# Side-chain preferences of a minibinder against MazG

The surface covered by the binder ran from the target's N terminus along one face of a helix and into the following loop. It was largely nonpolar at first, acidic and polar in the middle, and basic and aromatic toward the far end. The target was a MazG nucleotide pyrophosphohydrolase from Lactobacillales, possibly one domain of the full protein.

Target sequence: MRKNEYLALVAMEECAEIQQALSKALRFGFDDHHPSRADETNEEQLLTEFYQLTAMIEEMQNRGIIAGFAQDKIEQVKQNKIEKVYKYMEYSKANGLIE

The 90-residue minibinder met this surface with two helices.

Starting sequence: MTPEERRRDREARRELRELLRRHQRNVDRYSAEVGALSDEQARRFMPRPLSEREAREAEAVHQRSREADERFSAEHRAIFSQIFGIFRRR

Co-folded model of the target and the binder:
């Protein structure tokens, strides 16, 4: 087993925890918490797992496992995604699928 | 790399592949369980006023969803504990 695989496996673990936090937030609300774990809301879990994932991606970049994007590419990827999301929201609203 | 080291490396990679398949099954099962329970919640209870009895039944469905959350988390921990255990056996 390689050390580079270890970092990728930690990142994979965080992805699944993000997915769970979002599922709970959608079903029960972002400000809700598990009855047996009253110290963390679903929002807090989501943000914790998200930043743990970004830490792993950045460490993989720092170690040269992945090259990363230039800042202008990162900004373009984010902007393109936001634009697509709002385009689909406008379509859904126009077709009575939301609001 | 010695023949023994190659054999151990192949066995570790096989273990990892099996654990990754187990992980995918855990994710798929969780998605199906909470999806089915959310559909049941919507079909039986939303959006309408509920009697006290119906409110208790709706809460019981929510409790089944929380139990699915717990099962996913326990299996998830078990899987990744075993994955990282492969690295710790050196």
């Amino acid at each position: 087993m390689r050390k580079n695989e270890y970092l990728a496996l930690v990142a994979m673990e965080e992805c699944a925890e993000i997915q769970q936090a979002l599922s709970k937030a959608l079903r029960f609300g972002f400000d809700d918490h598990h009855p047996s774990r009253a110290d963390e809301t679903n929002e807090e879990q989501l943000l914790t797992e998200f930043y743990q994932l970004t830490a792993m991606i950045e460490e993989m970049q720092n170690r040269g496992i992945i090259a990363g994007f230039a800042q202008d590419k990162i900004e373009q990827v984010k902007q393109n995604k936001i634009e697509k999301v709002y385009k689909y929201m406008e379509y859904s609203k126009a077709n009575g699928l939301i609001e | 790399m010695t023949p023994e080291e190659r054999r151990r490396d192949r066995e570790a990679r096989r273990e990892l592949r099996e654990l990754l398949r187990r992980h995918q099954r855990n994710v798929d099962r969780y998605s199906a369980e909470v999806g089915a329970l959310s559909d049941e919640q919507a079909r039986r209870f939303m959006p309408r006023p509920l009697s006290e009895r119906e409110a208790r039944e709706a809460e019981a469905v929510h409790q089944r969803s929380r139990e699915a959350d717990e099962r996913f988390s326990a299996e998830h921990r078990a899987i990744f504990s075993q994955i990282f255990g492969i690295f710790r056996r050196r």

Every statement about binding here came from a computed assessment of a predicted structure, and nothing was measured. Each design was made from, and compared with, the best sequence so far, called the parent sequence. Swaps were carried forward only where stated.

## The polar middle of the target helix and the loop beyond

The predicted effect of S31->F on binding was positive. On the binder's first helix, serine had hydrogen-bonded to target Q19. Phenylalanine gave up that bond and lay against target Q19 and S23, while binder R13 gained contact with target M1. Polar side chains also offer surface for packing, and covering it may have been worth more than a small hydrogen bond. The swap was carried forward.

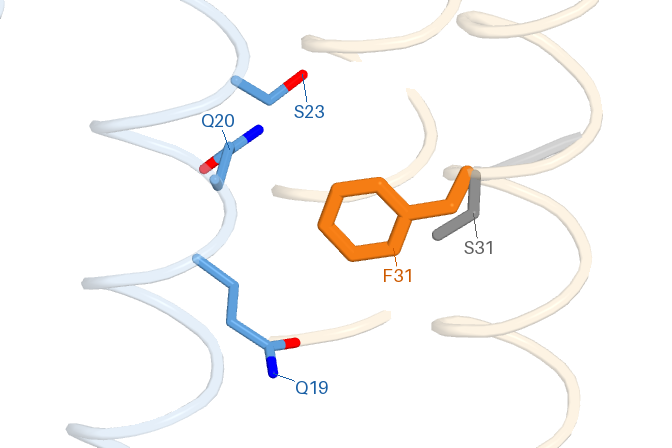
S31->F beside target Q19, Q20 and S23, with the old side chain in gray, the new one in orange and target residues in blue. In every panel, a dashed line is a polar contact in that particular model; only those that persist from model to model count as bonds in the text.

The S73->N design was predicted to be a worse binder than the parent sequence. Both residues at this second-helix position hydrogen-bonded to target Q20. Elsewhere, binder Y30 and S65 gained packing against target S23 and F28, respectively, but binder E70 lost its hydrogen bond to target H34. Accommodating the larger amide may have shifted the helix at the expense of the loop contact.

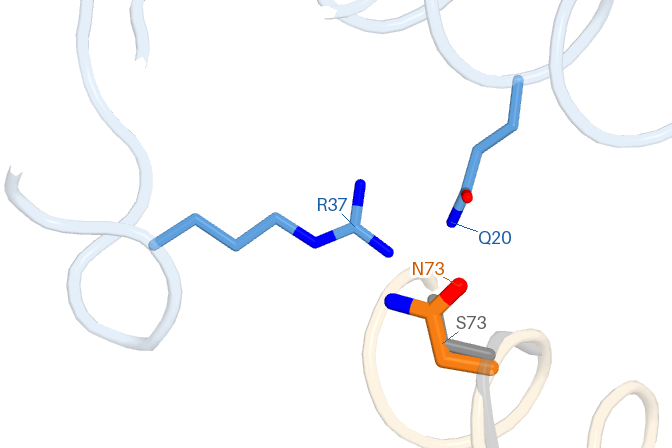
S73->N with target Q20 and R37.

In the F31->I + F80->Y design, modelled recognition of the target was poorer than in the parent sequence. Isoleucine still touched target Q19 but not S23. Tyrosine, on the second helix, kept target E13 but lost M12, a nonpolar neighbor that a hydroxyl might suit poorly. Binder Y30 gained contact with target S23, and binder R13 lost its packing with target M1. Neither swap could be blamed separately.

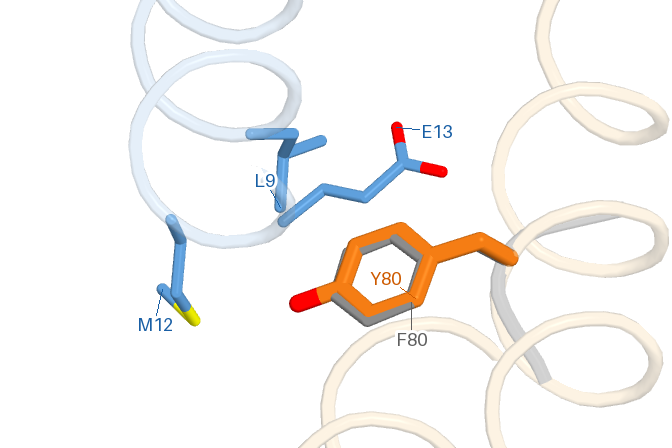
F80->Y with target L9, M12 and E13.

With D69->A present, computed binding appeared greatly diminished. The second-helix aspartate had formed a salt bridge with target R27, rested against target K24 and made a backbone hydrogen bond with target Q20. The alanine design could not be placed reliably on the target. Removing the negative charge from this basic patch was a likely cause.

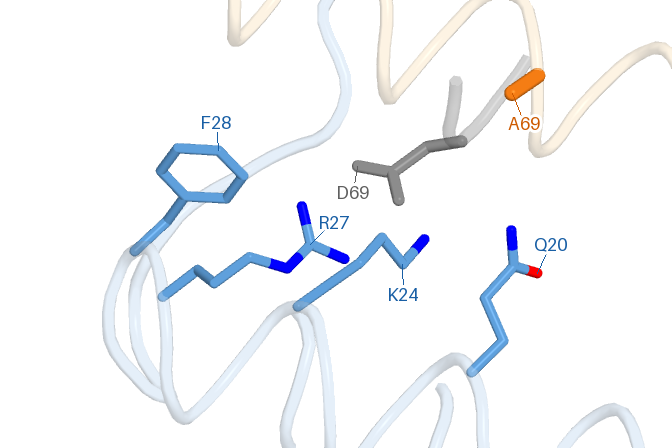
D69->A, laid onto the parent's pose, with target Q20, K24, R27 and F28.

For the E70->D design, binding was expected to be stronger than that of the parent sequence. Glutamate, on the second helix, had both packed against and hydrogen-bonded to H34 in the target's loop, whereas aspartate kept just the hydrogen bond. A shorter side chain has less freedom to lose on binding, though the contacts themselves did not explain the gain. D70 joined F31 in the parent sequence.

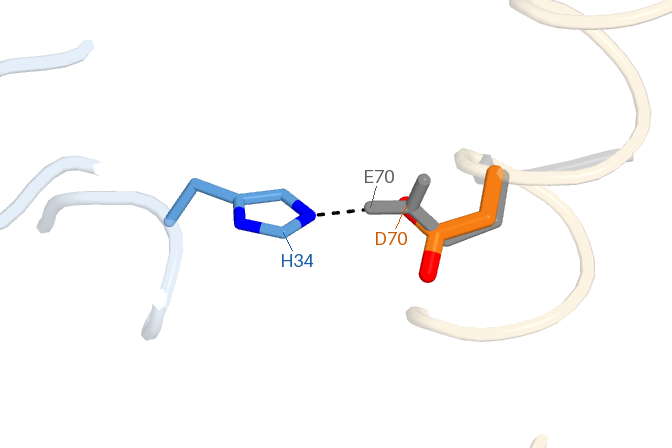
E70->D with target H34.

The computed effect of F72->I on binding was strongly negative. The second-helix phenylalanine had lain against target Q20, and with isoleucine no dependable complex emerged. A flat ring can cover a glutamine side chain in a way that a branched aliphatic group probably could not reproduce.

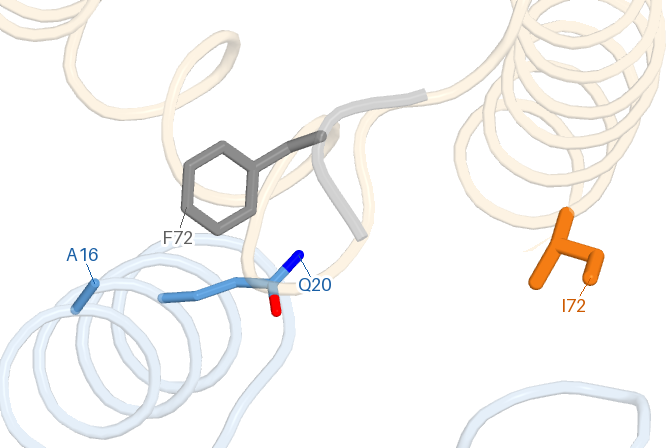
F72->I, superimposed on the parent's pose, with target A16 and Q20.

## From the target's N-terminal patch to its basic patch

The F87->L design was modelled as a worse binder than the parent sequence. Near the end of the second helix, leucine touched target M1, Y6 and L9, just as phenylalanine had. However, binder R13 lost its salt bridge to target E5, and binder L16 lost contact with target M1. The larger ring may have helped hold the target's N terminus against the binder's first helix.

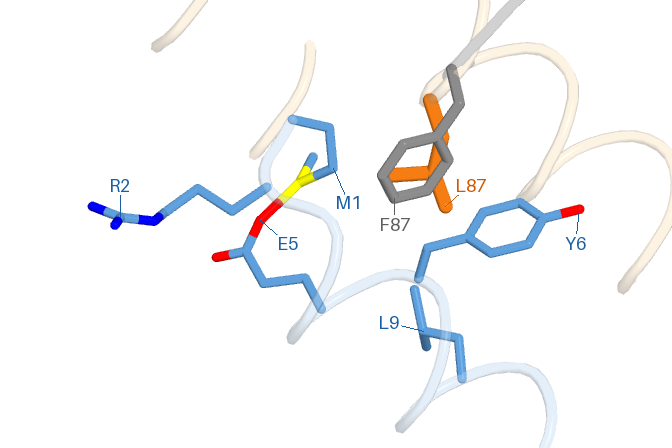
F87->L with target M1, R2, E5, Y6 and L9.

In the F80->L design, predicted recognition was far poorer than in the parent sequence. Leucine kept the contact with target E13 but lost M12. Binder F84 also parted from target L9 and V10, and binder F87 from target L9, while binder R13 approached the like-charged target R2. New contacts from binder H23 to target M12 and E13 did not compensate, suggesting that phenylalanine supported packing across the nonpolar patch.

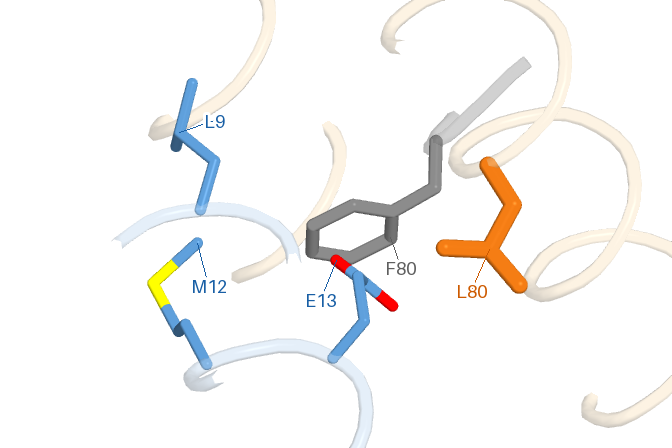
F80->L with target L9, M12 and E13.

In the presence of D9->E, modelled binding appeared essentially unaffected. Aspartate on the first helix had only grazed target M1 in the parent's model, while the longer glutamate hydrogen-bonded to that residue's backbone. The charge was unchanged, and a bond to a potentially mobile chain end may have added little. The parent sequence kept D9.

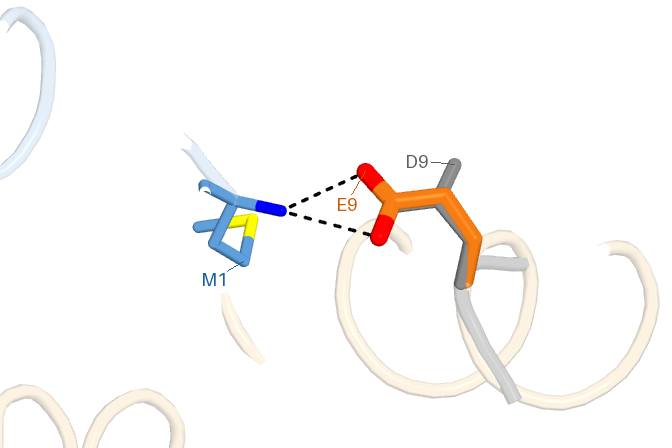
D9->E with target M1.

For the D69->E design, binding was expected to be much weaker than that of the parent sequence. Glutamate preserved the contacts with target Q20, K24 and R27 and added a hydrogen bond to Q20, while binder Y30 engaged target S23. However, binder R66 lost its packing against target F28 and its salt bridge to target D32, and binder R13 neared target R2. Charge alone was apparently insufficient, since the extra methylene seemed to disturb neighboring contacts.

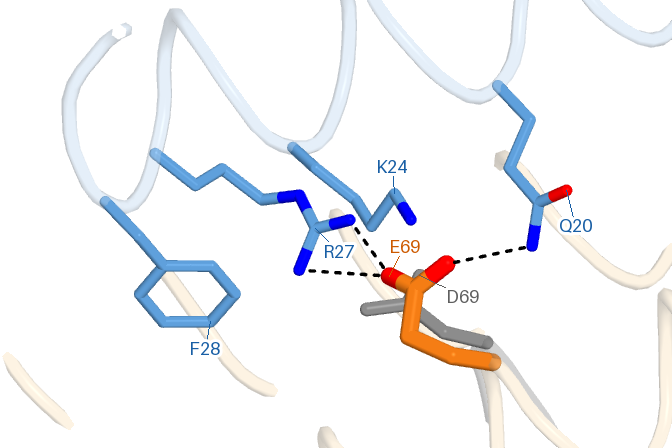
D69->E with target Q20, K24, R27 and F28.

The predicted effect of F87->R on binding was severely negative. Phenylalanine had nestled among target M1, Y6 and L9, but the arginine design yielded no trustworthy arrangement of the two chains. Burying a charge among these hydrophobic residues was probably costly.

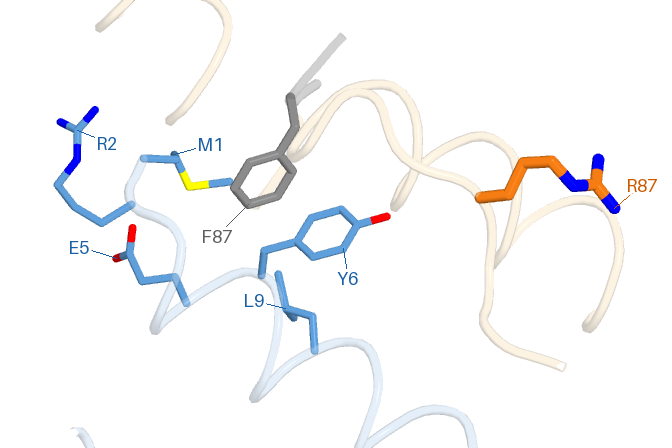
F87->R, laid onto the parent's pose, with target M1, R2, E5, Y6 and L9.

Against this target, the H76->S design was a worse predicted binder than the parent sequence. The second-helix histidine had packed against target E13 and E17 and hydrogen-bonded to E17. Serine scarcely reached target E17, and binder R13 moved close to the positive target R2. Although it can donate a hydrogen bond, serine seemed too short for this acidic stretch.

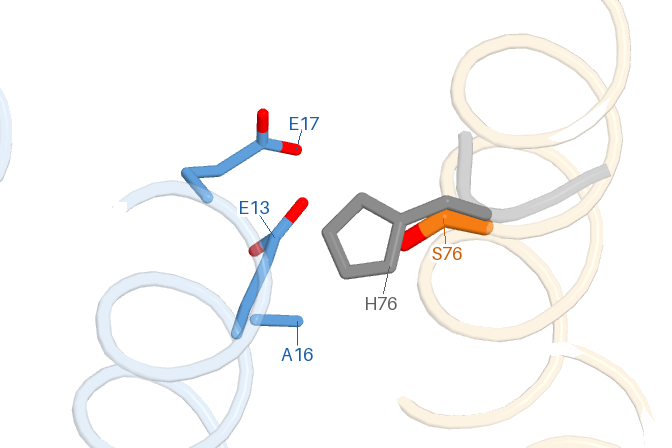
H76->S with target E13, A16 and E17.

In the S65->Q + D69->Y design, computed recognition was far poorer than in the parent sequence. Both second-helix residues had engaged target R27, serine through a hydrogen bond and aspartate through a salt bridge. No credible binding mode remained. The result fitted the earlier sensitivity of binder position 69, although the glutamine's share could not be separated.

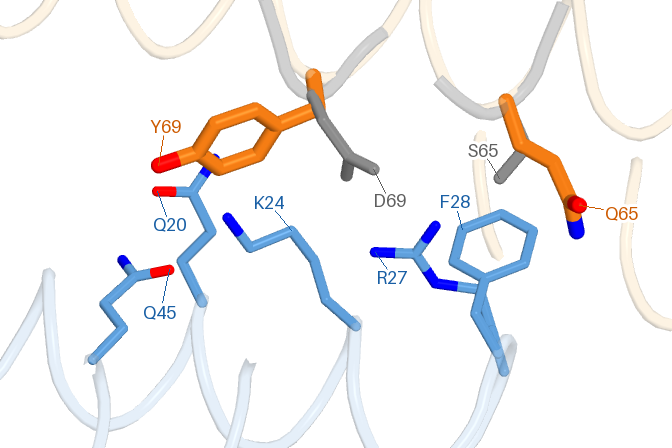
S65->Q + D69->Y, superimposed on the parent's pose, with target Q20, K24, R27 and F28.

With F72->L present, predicted binding appeared sharply diminished. As with isoleucine, replacing the ring that covered target Q20 left the binder's placement uncertain. That both aliphatic residues fared so poorly suggested a need for the ring's size or flatness beyond simple hydrophobicity.

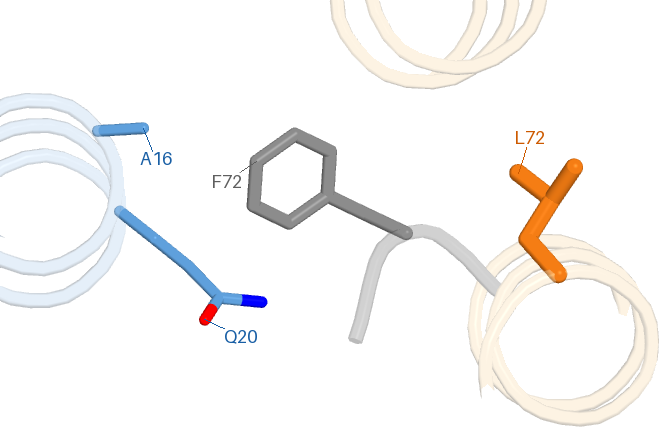
F72->L, laid onto the parent's pose, with target A16 and Q20.

## Toward the two ends of the interface

For the F84->Y design, binding was expected to be stronger than that of the parent sequence. On the second helix, phenylalanine had contacted target Y6, L9 and V10. Tyrosine kept Y6 and V10, lost L9, and both packed against and hydrogen-bonded to target E13. A ring bearing a hydroxyl plausibly suited this boundary between nonpolar and acidic surface. The swap was carried forward.

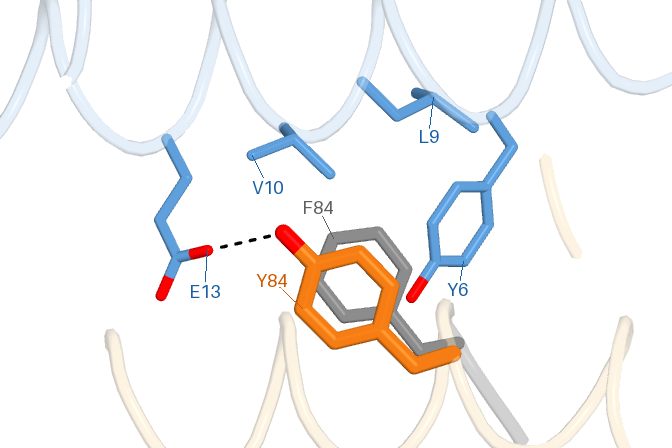
F84->Y with target Y6, L9, V10 and E13.

The modelled effect of H62->W + S73->Q on binding was strongly negative. On the second helix, histidine had rested against target F28 and serine had hydrogen-bonded to target Q20. Both replacements were bulkier and might have crowded the interface, but with no reliable complex and both made together, the cause remained unresolved.

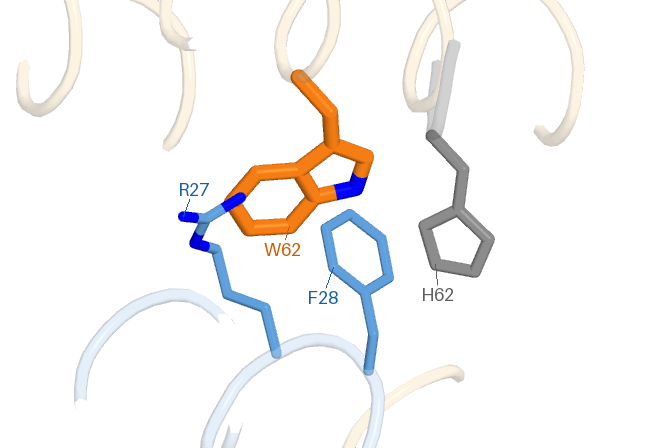
H62->W, superimposed on the parent's pose, with target R27 and F28.

The D9->K design was predicted to be a much worse binder than the parent sequence. In the current parent's model, aspartate hydrogen-bonded to the backbone of target M1, whereas the lysine design found no convincing position on the target. Since glutamate had been tolerated, charge reversal near the target's N terminus and R2 was a plausible explanation.

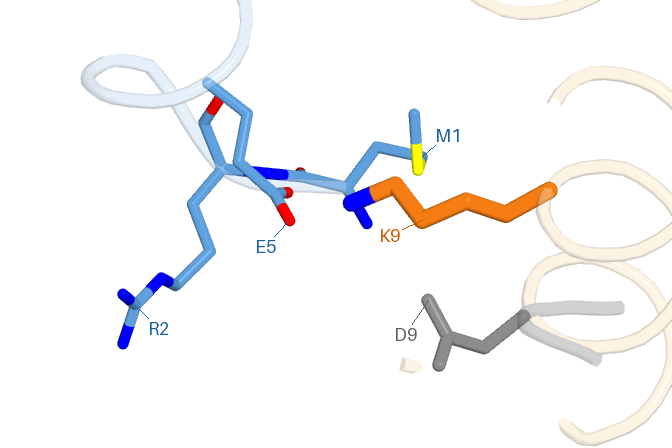
D9->K, laid onto the parent's pose, with target M1, R2 and E5.

In the V27->L + H62->R design, predicted recognition was improved over the parent sequence. On the first helix, valine had brushed target Q19, and leucine touched target A16 just as lightly. Arginine packed against target F28, as histidine had. Leucine favors helices more than valine does, and arginine can lie along an aromatic ring, but the contacts did not explain the gain or assign it to either swap. Both were kept.

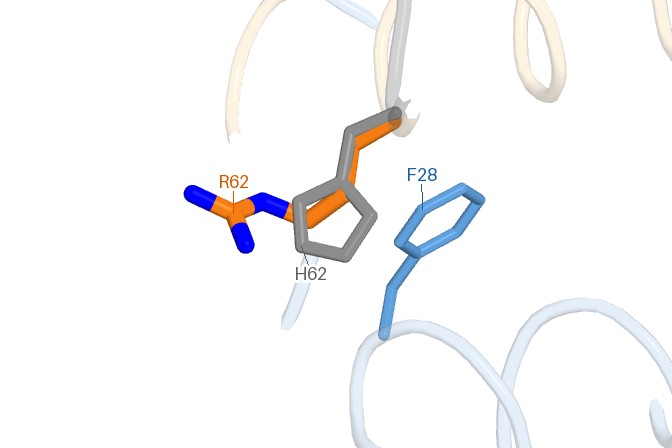
H62->R with target F28.

## The whole interface

The best design carried V27->L + S31->F + H62->R + E70->D + F84->Y. It had a confidently modelled interface and was predicted to bind far better than the starting design.

Final sequence: MTPEERRRDREARRELRELLRRHQRNLDRYFAEVGALSDEQARRFMPRPLSEREAREAEAVRQRSREADDRFSAEHRAIFSQIYGIFRRR

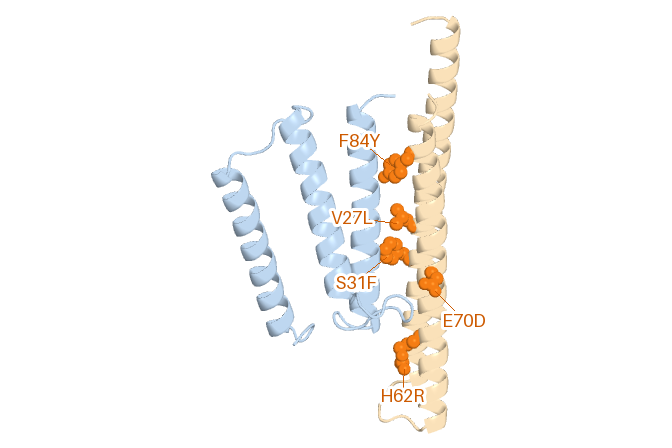
The final complex, with the target in pale blue, the binder in pale orange and side chains that differ from the start as orange spheres.

The predictions favored an interface carried mainly by the binder's second helix. Aspartate at position 69 faced target K24 and R27, and histidine at 76 reached target E13 and E17. Phenylalanine was preferred at 72 against target Q20, at 80 against target M12 and E13, and at 87 against target M1, Y6 and L9.

Around this core, they favored binder Y84 near target E13, F31 over target Q19, and the short S73 and D70 for hydrogen bonds to target Q20 and H34, respectively. Either acidic residue served at binder position 9, while binder L27 and R62 were supported only as a pair.

The predictions argued against replacing the binder's core rings with aliphatic or small residues, placing positive charge at 9 or 87, enlarging 73, or changing D69, even to another acid.